Mutating a nanobody against 7-carboxy-7-deazaguanine synthase

The target was bacterial 7-carboxy-7-deazaguanine synthase.

Target sequence: MTEIKFILSSRPDYDWAKDVIEKYGLTGKIEVLMSAAFEALAPRDLAEWILADRLNVRVQLQLHKYIWSPDTRGV

Starting nanobody, numbered sequentially along the chain: DVQLVESGGGSVQAGGSLRLSCAASGKTFILLAMGWFRQAPGKEREGVAAGYIGGGRTYYADSVKGRFTVSLDNAENTVYLQMNSLKPEDTALYYCAAQSRALFGSLREEFVAYWGQGTQVTVSS

Predicted starting complex, target first:
Amino acid sequence: MTEIKFILSSRPDYDWAKDVIEKYGLTGKIEVLMSAAFEALAPRDLAEWILADRLNVRVQLQLHKYIWSPDTRGV
Amino acid sequence: DVQLVESGGGSVQAGGSLRLSCAASGKTFILLAMGWFRQAPGKEREGVAAGYIGGGRTYYADSVKGRFTVSLDNAENTVYLQMNSLKPEDTALYYCAAQSRALFGSLREEFVAYWGQGTQVTVSS
């Protein structure tokens, strides 16, 4: 296991993840990823929160969900 | 690698109780959640319950709410499932699962990084 991932639906989820990362010092131990849960949280909002808090994590986008949407591509 | 060792399965009459445990062992690892799935004969495996690192958050399938209690001991990397008021429909092979991804409100096989071998729970009427 080379990474862990928080999939976040809301600001309270983000705050929980931030507290866990801080409490256990996770960014010093393992690669930490965050992503916004599709249709629950805008990726821009998540990115802005991370920048504002200067949280040392990577933001991961699930582009296939935005590109291959049935409404967009008929899949 | 991480190894999950389950215990506590067995046979019990309806209305009875069982307590499952699962300890994670191995080298350095970090798990965001540990929980339980179950598979009854002829059915797809389903999520039952999970506890999340940091405490205070849990997941339960609707069919077990109020009867099952999950707890996670982060210091020992051990998850427990207290199963009360057991019903024949709870009969299944119960799998311990450890997750490297967390999304509250769901317990999905795609988030599982490590599986236990399964422990049988049989509830007779």
């Amino acid at each position: 296991m080379t990474e862990i991932k928080f999939i976040l639906s809301s600001r309270p989820d983000y705050d929980w993840a931030k507290d866990v990362i801080e409490k256990y010092g996770l960014t010093g131990k393992i690669e930490v990823l965050m992503s916004a849960a599709f249709e629950a949280l805008a990726p821009r909002d998540l990115a802005e929160w991370i920048l504002a808090d200067r949280l040392n994590v990577r933001v991961q986008l699930q582009l296939h969900k935005y590109i291959w949407s049935p409404d967009t591509r008929g899949v | 690698d991480v190894q999950l060792v389950e215990s506590g399965g067995g046979s019990v009459q309806a209305g009875g109780s069982l307590r499952l445990s699962c300890a994670a062992s191995g080298k350095t690892f970090i798990l965001l959640a540990m929980g339980w799935f179950r598979q009854a004969p002829g059915k797809e495996r389903e999520g039952v319950a999970a506890g999340y690192i940091g405490g205070g958050r849990t997941y339960y399938a609707d069919s077990v709410k109020g009867r099952f209690t999950v707890s996670l001991d982060n210091a020992e990397n051990t998850v427990y499932l207290q199963m009360n008021s057991l019903k024949p429909e709870d009969t299944a092979l119960y799998y311990c699962a450890a997750q490297s991804r967390a999304l509250f409100g769901s317990l999905r096989e795609e988030f599982v990084a490590y599986w236990g071998q399964g422990t049988q729970v049989t509830v007779s009427s």

All structures and binding effects described here were computed rather than measured.

1. The first mutation was S100T, in the binder's CDR3. Ser100 lay against target Met1 and shared a backbone hydrogen bond with the strand residue Lys5. As a result of S100T, predicted affinity increased, and this became the best design so far. Thr100 kept the hydrogen bond but left Met1, while binder Ile30 gained contact with target Ile4, and binder Ile53 with target Val20. Threonine's branched side chain favors an extended backbone, which may have helped seat the loop along the strand.

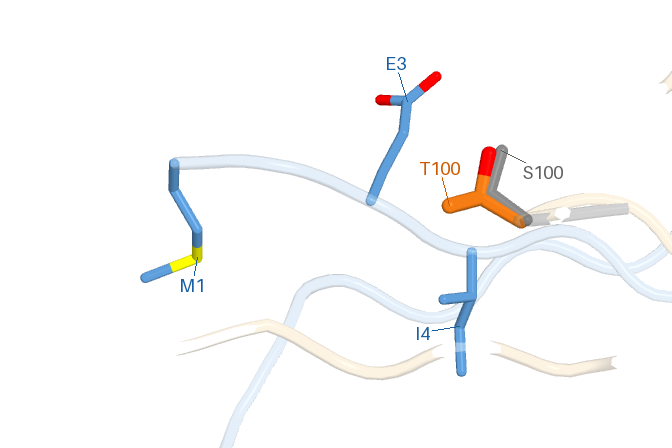
S100T near target Met1, Glu3 and Ile4, with the old side chain gray, the new one orange and target residues blue. Each close-up shows one of several predicted models, with close polar atoms joined by dashes; the description keeps to bonds found in a majority of the models.

2. G54I added a side chain in CDR2, where Gly54 only grazed Val20, Lys23 and Tyr24 on a target helix. Benchmarked against the best design so far, the mutant ranked far lower for predicted binding and was dropped. It could not be placed reliably on the target. Isoleucine may have crowded the helix, or the loop may have needed a backbone shape that glycine adopts more easily.

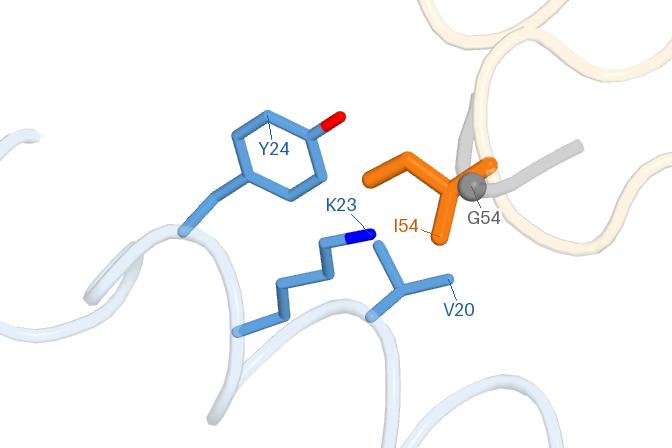
G54I beside target Val20, Lys23 and Tyr24.

3. A102P/L103M changed two neighbors in CDR3. Ala102 made backbone hydrogen bonds with target Lys5 and Ile7, and Leu103 rested on that same isoleucine. When the pair went into the binder, predicted affinity fell sharply, and neither was kept. No dependable complex emerged. Proline lacks the backbone NH used in strand pairing, making it the natural suspect, although its effect was not separated from methionine's.

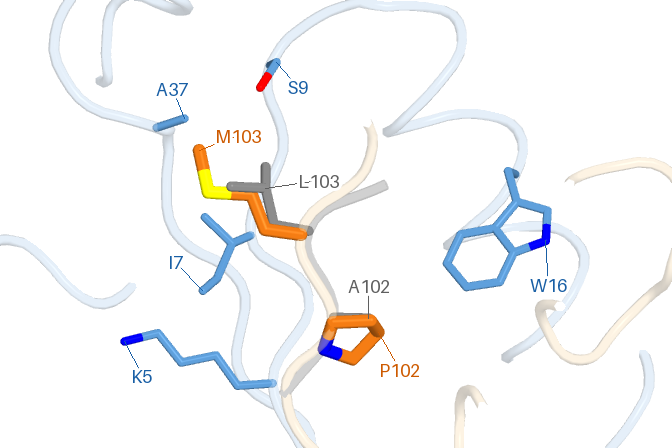
A102P/L103M with target Lys5, Ile7, Ser9, Trp16 and Ala37.

4. R57K exchanged one positive residue for another in CDR2. Arg57 formed a salt bridge with target Asp13 and leaned on Trp16. The mutation was predicted to make the binder neither tighter nor looser, so arginine stayed. Lys57 preserved the salt bridge but lost the tryptophan contact, while the backbone of binder Ile53 gained a hydrogen bond to target Trp16. The loss and gain may have roughly cancelled.

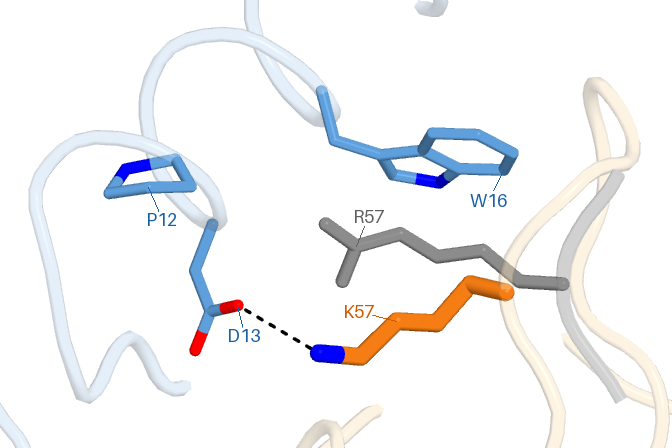
R57K near target Pro12, Asp13 and Trp16.

5. A102V enlarged the CDR3 alanine whose backbone paired with target Lys5 and Ile7. As a result, modelled affinity increased greatly, and A102V joined S100T in the best design so far. Val102 retained the bonds to both residues and also reached target Phe6. Valine suits a strand conformation and offers more nonpolar surface than alanine, so it probably filled spare room while supporting the pairing.

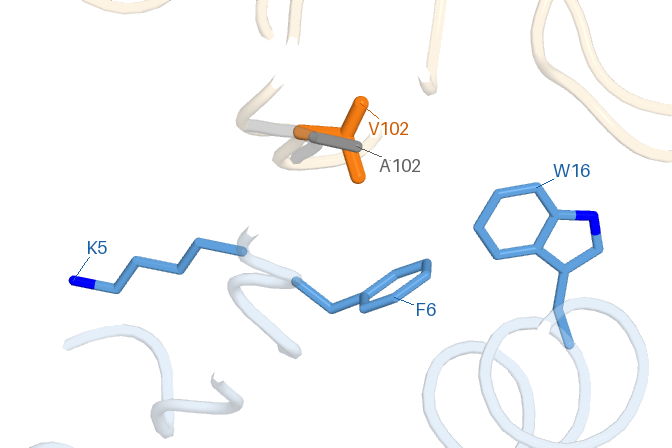
A102V with target Lys5, Phe6 and Trp16.

6. L103D put a negative charge in CDR3, where Leu103 touched target Ile7. Compared with the best design so far, this mutant ranked lower for predicted binding and was set aside. Asp103 still touched Ile7, but a contact can persist while its chemistry deteriorates. A carboxylate beside a hydrocarbon side chain probably gave up some hydration for little in return.

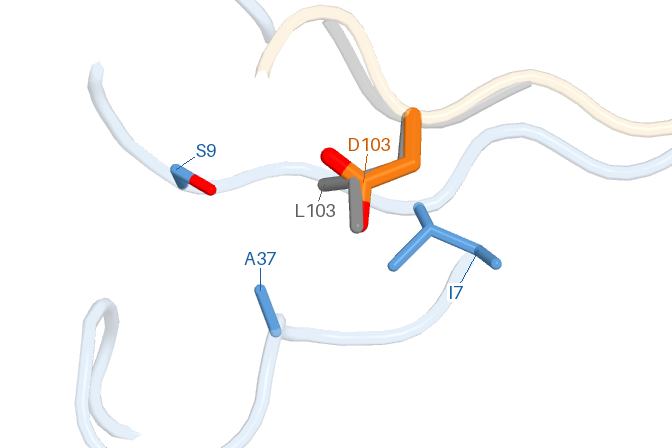
L103D beside target Ile7, Ser9 and Ala37.

7. I53L/F104L altered two loops. Ile53 in CDR2 contacted target Trp16, Val20 and Tyr24, while Phe104 in CDR3 lay against target Asp13 and Trp16. With both leucines in the binder, predicted affinity rose, and both were carried forward. Leu53 kept Val20 and Tyr24 but no longer packed against Trp16, and Leu104 had the same partners as the phenylalanine. These contacts did not explain the gain. The leucines may have fitted the helix more comfortably, but neither could be credited alone.

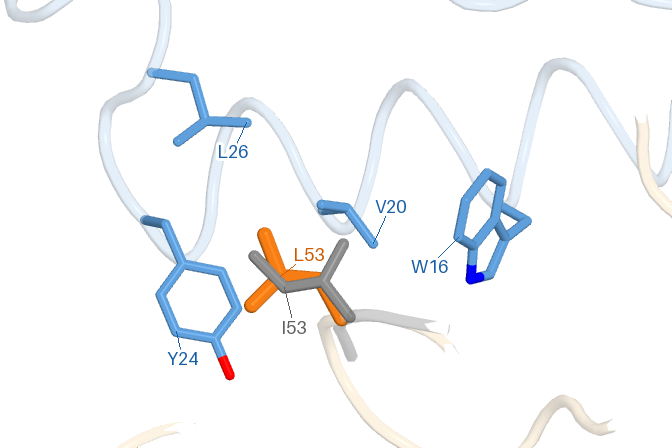
I53L with target Trp16, Val20, Tyr24 and Leu26.

8. R57K was tried again on the updated design. Here binder Arg57 donated a hydrogen bond to the backbone of target Pro12, besides its salt bridge with Asp13 and contact with Trp16. The modelled binding was about as tight as before, and arginine was retained. Lys57 kept only the Trp16 contact. Losing two polar interactions so cheaply suggested that they contributed little net energy, perhaps because water competed for the same groups.

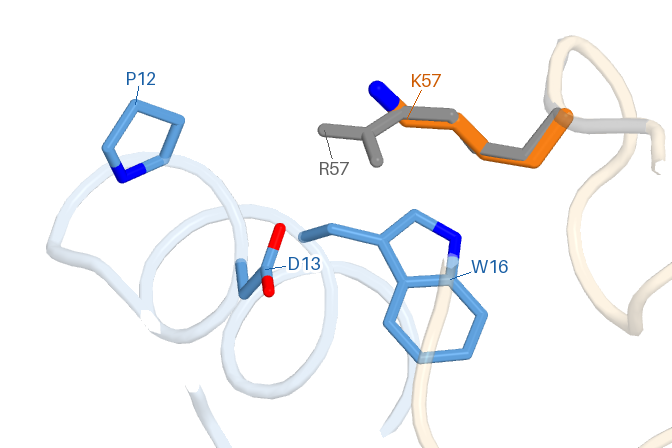
R57K alongside target Pro12, Asp13 and Trp16.

9. L103H replaced the CDR3 leucine resting on target Ile7 with a polar ring. Predicted affinity held after this mutation, and it was not adopted. His103 stayed against Ile7 and added a hydrogen bond to target Ser9, but binder Ile30 lost its contacts with target Leu26 and Lys29. The local gain may have been offset by those losses in CDR1, or both changes may have been minor.

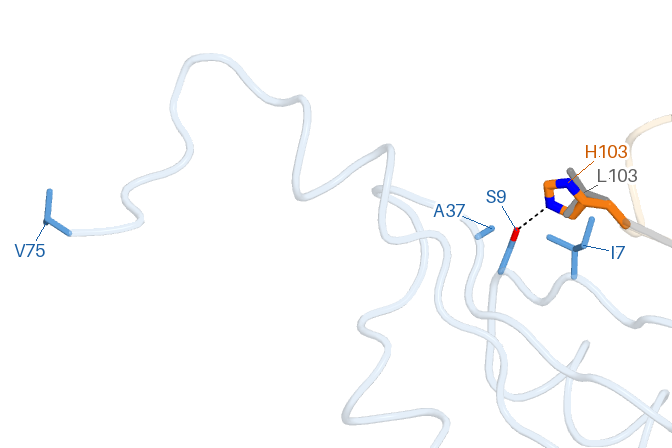
L103H near target Ile7, Ser9, Ala37 and Val75.

10. L32V/Y52G shortened one side chain and removed another. Leu32 in CDR1 sat against the target strand at Ile4 and Phe6, and Tyr52 in CDR2 lay on target Trp16. Set against the best design so far, the mutant ranked far lower for predicted binding and was discarded. Its position on the target was uncertain. Packing was plausibly lost at both strand and helix, though this mutant could not show how much each mutation mattered.

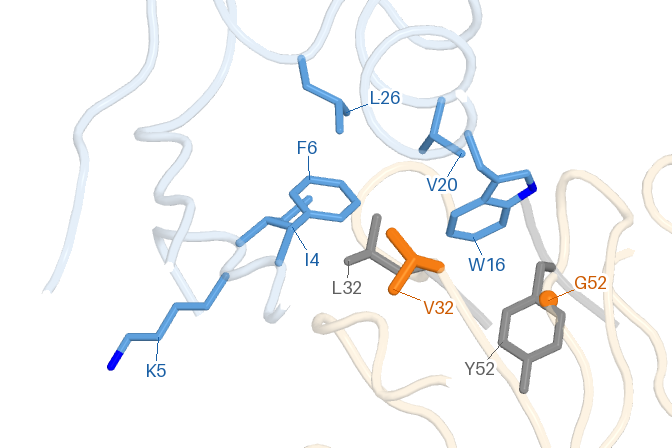
L32V/Y52G with target Ile4, Lys5, Phe6, Trp16, Val20 and Leu26.

11. L103V offered a shorter nonpolar side chain where Leu103 in CDR3 met target Ile7. When valine was put there, computed affinity fell, so leucine remained. Val103 still contacted Ile7. The backbone of binder Leu53 gained a hydrogen bond to target Trp16, while binder Ile30 parted from target Leu26 and Lys29. L103H had lost those same contacts without penalty, so they were an incomplete explanation. Valine may have covered Ile7 less well than the longer leucine or histidine.

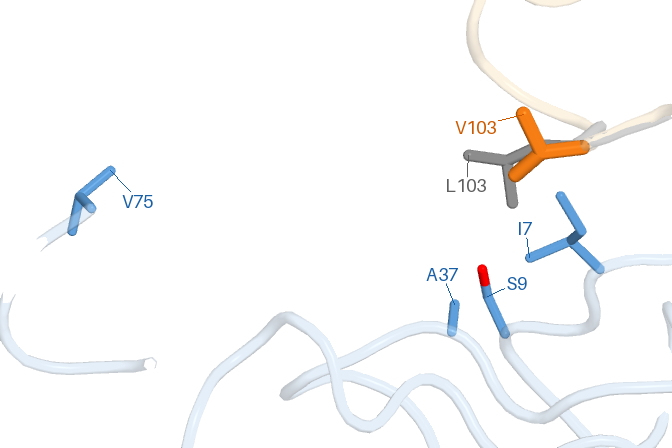
L103V beside target Ile7, Ser9, Ala37 and Val75.

12. L32F/L53Y brought aromatic rings into CDR1 and CDR2. Leu32 touched target Ile4 and Phe6, and Leu53 touched target Val20 and Tyr24. Together the mutations were predicted to make a much looser binder, and they were not kept. Phe32 retained Ile4, lost Phe6 and reached target Val20, Tyr24 and Leu26. Tyr53 contacted target Val20, Lys23 and Tyr24, with a backbone hydrogen bond to Trp16. Meanwhile, binder Ile30 lost Leu26, Lys29 and the target's own Ile30. The bulkier rings seemed to find new partners by displacing better-fitting ones.

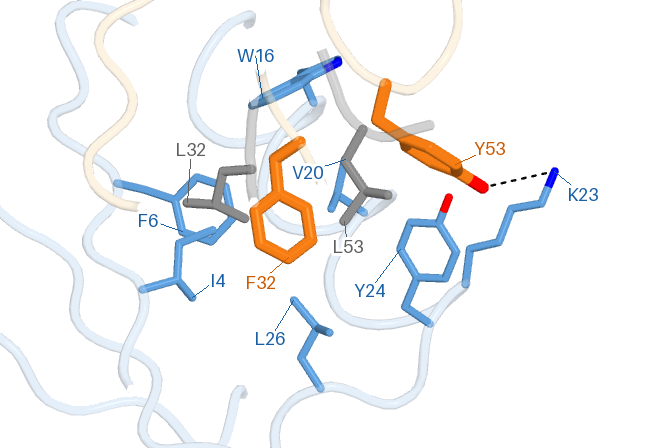
L32F/L53Y among target Ile4, Phe6, Trp16, Val20, Lys23, Tyr24 and Leu26.

13. L32D placed an acid in CDR1, where Leu32 nestled against target Ile4 and Phe6. As a result, predicted affinity decreased steeply, and the mutant was dropped. No trustworthy bound arrangement was found. Burying a charge against those nonpolar residues would probably be costly, on top of losing leucine's packing. As a single mutation, it showed that position 32 was sensitive in its own right.

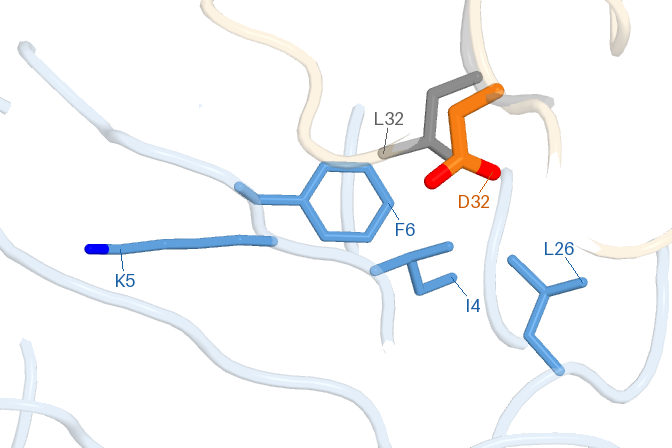
L32D laid onto the earlier design's pose, with target Ile4, Lys5, Phe6 and Leu26.

14. Y52D substituted aspartate for the CDR2 tyrosine lying against target Trp16. Benchmarked against the best design so far, this mutant ranked far lower for predicted binding, and tyrosine was kept. The complex was too uncertain for its contacts to be read. A short, charged side chain was presumably a poor substitute for a broad ring against tryptophan.

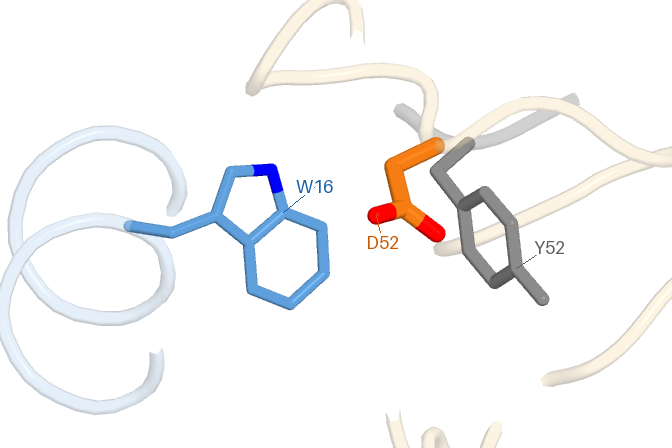
Y52D near target Trp16.

15. F111L removed a ring from CDR3. Phe111 had touched target Ile7 in the starting design, but now rested on the target's loop residue Val75. With leucine in its place, expected affinity held, and the best design so far was unchanged. Leu111 left Val75 and only brushed Ile7. That tolerance suggested that the phenylalanine contact contributed little.

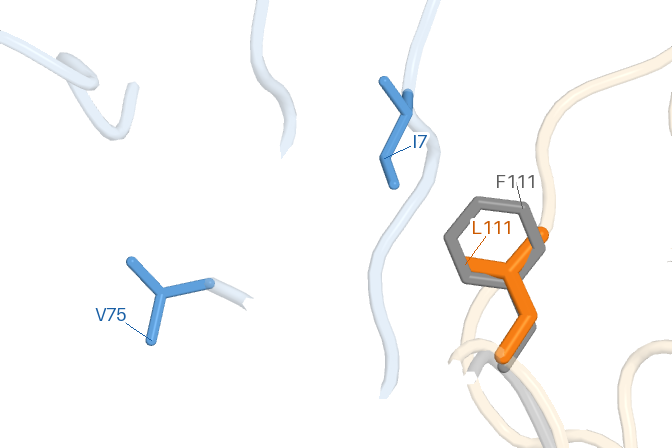
F111L with target Ile7 and Val75.

16. Y52L put a nonpolar, nonaromatic residue in CDR2, where Tyr52 contacted target Trp16. The mutation was predicted to loosen binding greatly and was not retained. Leu52 still touched Trp16, and the backbone of binder Gly55 gained a hydrogen bond to that tryptophan. However, binder Leu53 lost target Val20, and binder Ile30 lost target Leu26 and Lys29. Taken with Y52D, this suggested that hydrophobicity alone was insufficient, and that tyrosine's size or flat shape helped position the binder.

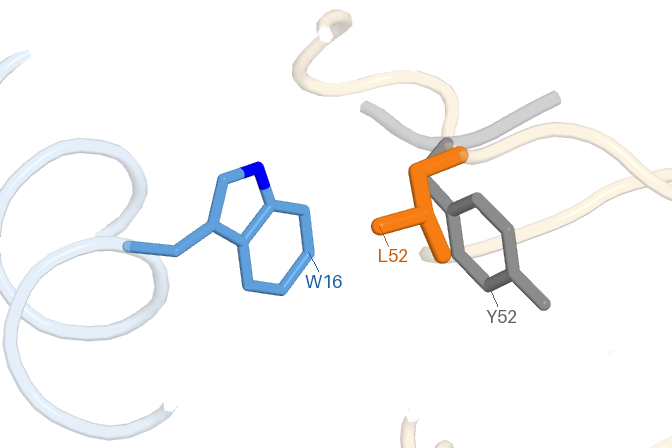
Y52L beside target Trp16.

The best design overall carried I53L/S100T/A102V/F104L. It ranked far above the starting nanobody for predicted binding, and its interface was modelled with confidence.

Final sequence: DVQLVESGGGSVQAGGSLRLSCAASGKTFILLAMGWFRQAPGKEREGVAAGYLGGGRTYYADSVKGRFTVSLDNAENTVYLQMNSLKPEDTALYYCAAQTRVLLGSLREEFVAYWGQGTQVTVSS

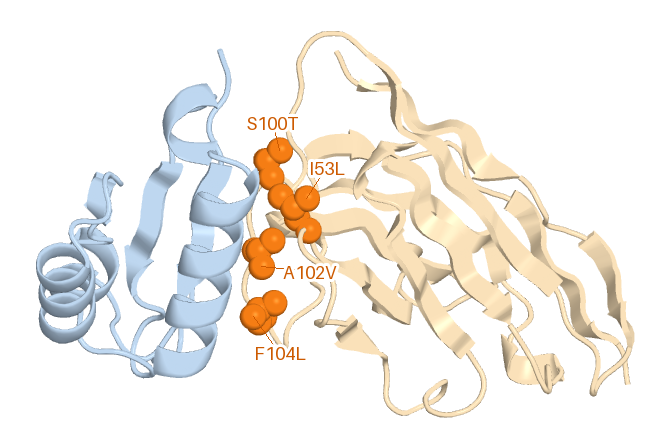
The whole final complex, with the target pale blue, the binder pale orange and the side chains that differ from the start as orange spheres.

Against this target, the predictions favored a binder that paired its CDR3 backbone with the strand at Lys5 and Ile7. Small, beta-branched residues suited that job: threonine at binder position 100 and especially valine at 102, whose side chain touched target Phe6 when introduced and Trp16 in the final complex. At binder position 103, leucine or histidine served against target Ile7, whereas valine and aspartate fared worse.

Around that pairing, the predictions favored closely fitted nonpolar packing. Binder Leu32 covered target Ile4 and Phe6, and binder Tyr52 lay on target Trp16. Leucines at binder positions 53 and 104, favored as a pair, met the target helix between Asp13 and Tyr24. There was more freedom at binder position 57, which accepted arginine or lysine, and at 111, which accepted phenylalanine or leucine. Binder Ile30, Asn74, Arg101 and Glu110 also contacted the target, but their preferences went untested.

The predictions argued against putting aspartate on the nonpolar contacts at binder positions 32, 52 and 103, removing the ring at 52, or replacing Gly54 with something as bulky as isoleucine. From double mutants only, they also cautioned against proline within the strand pairing and against aromatic rings at 32 and 53 together.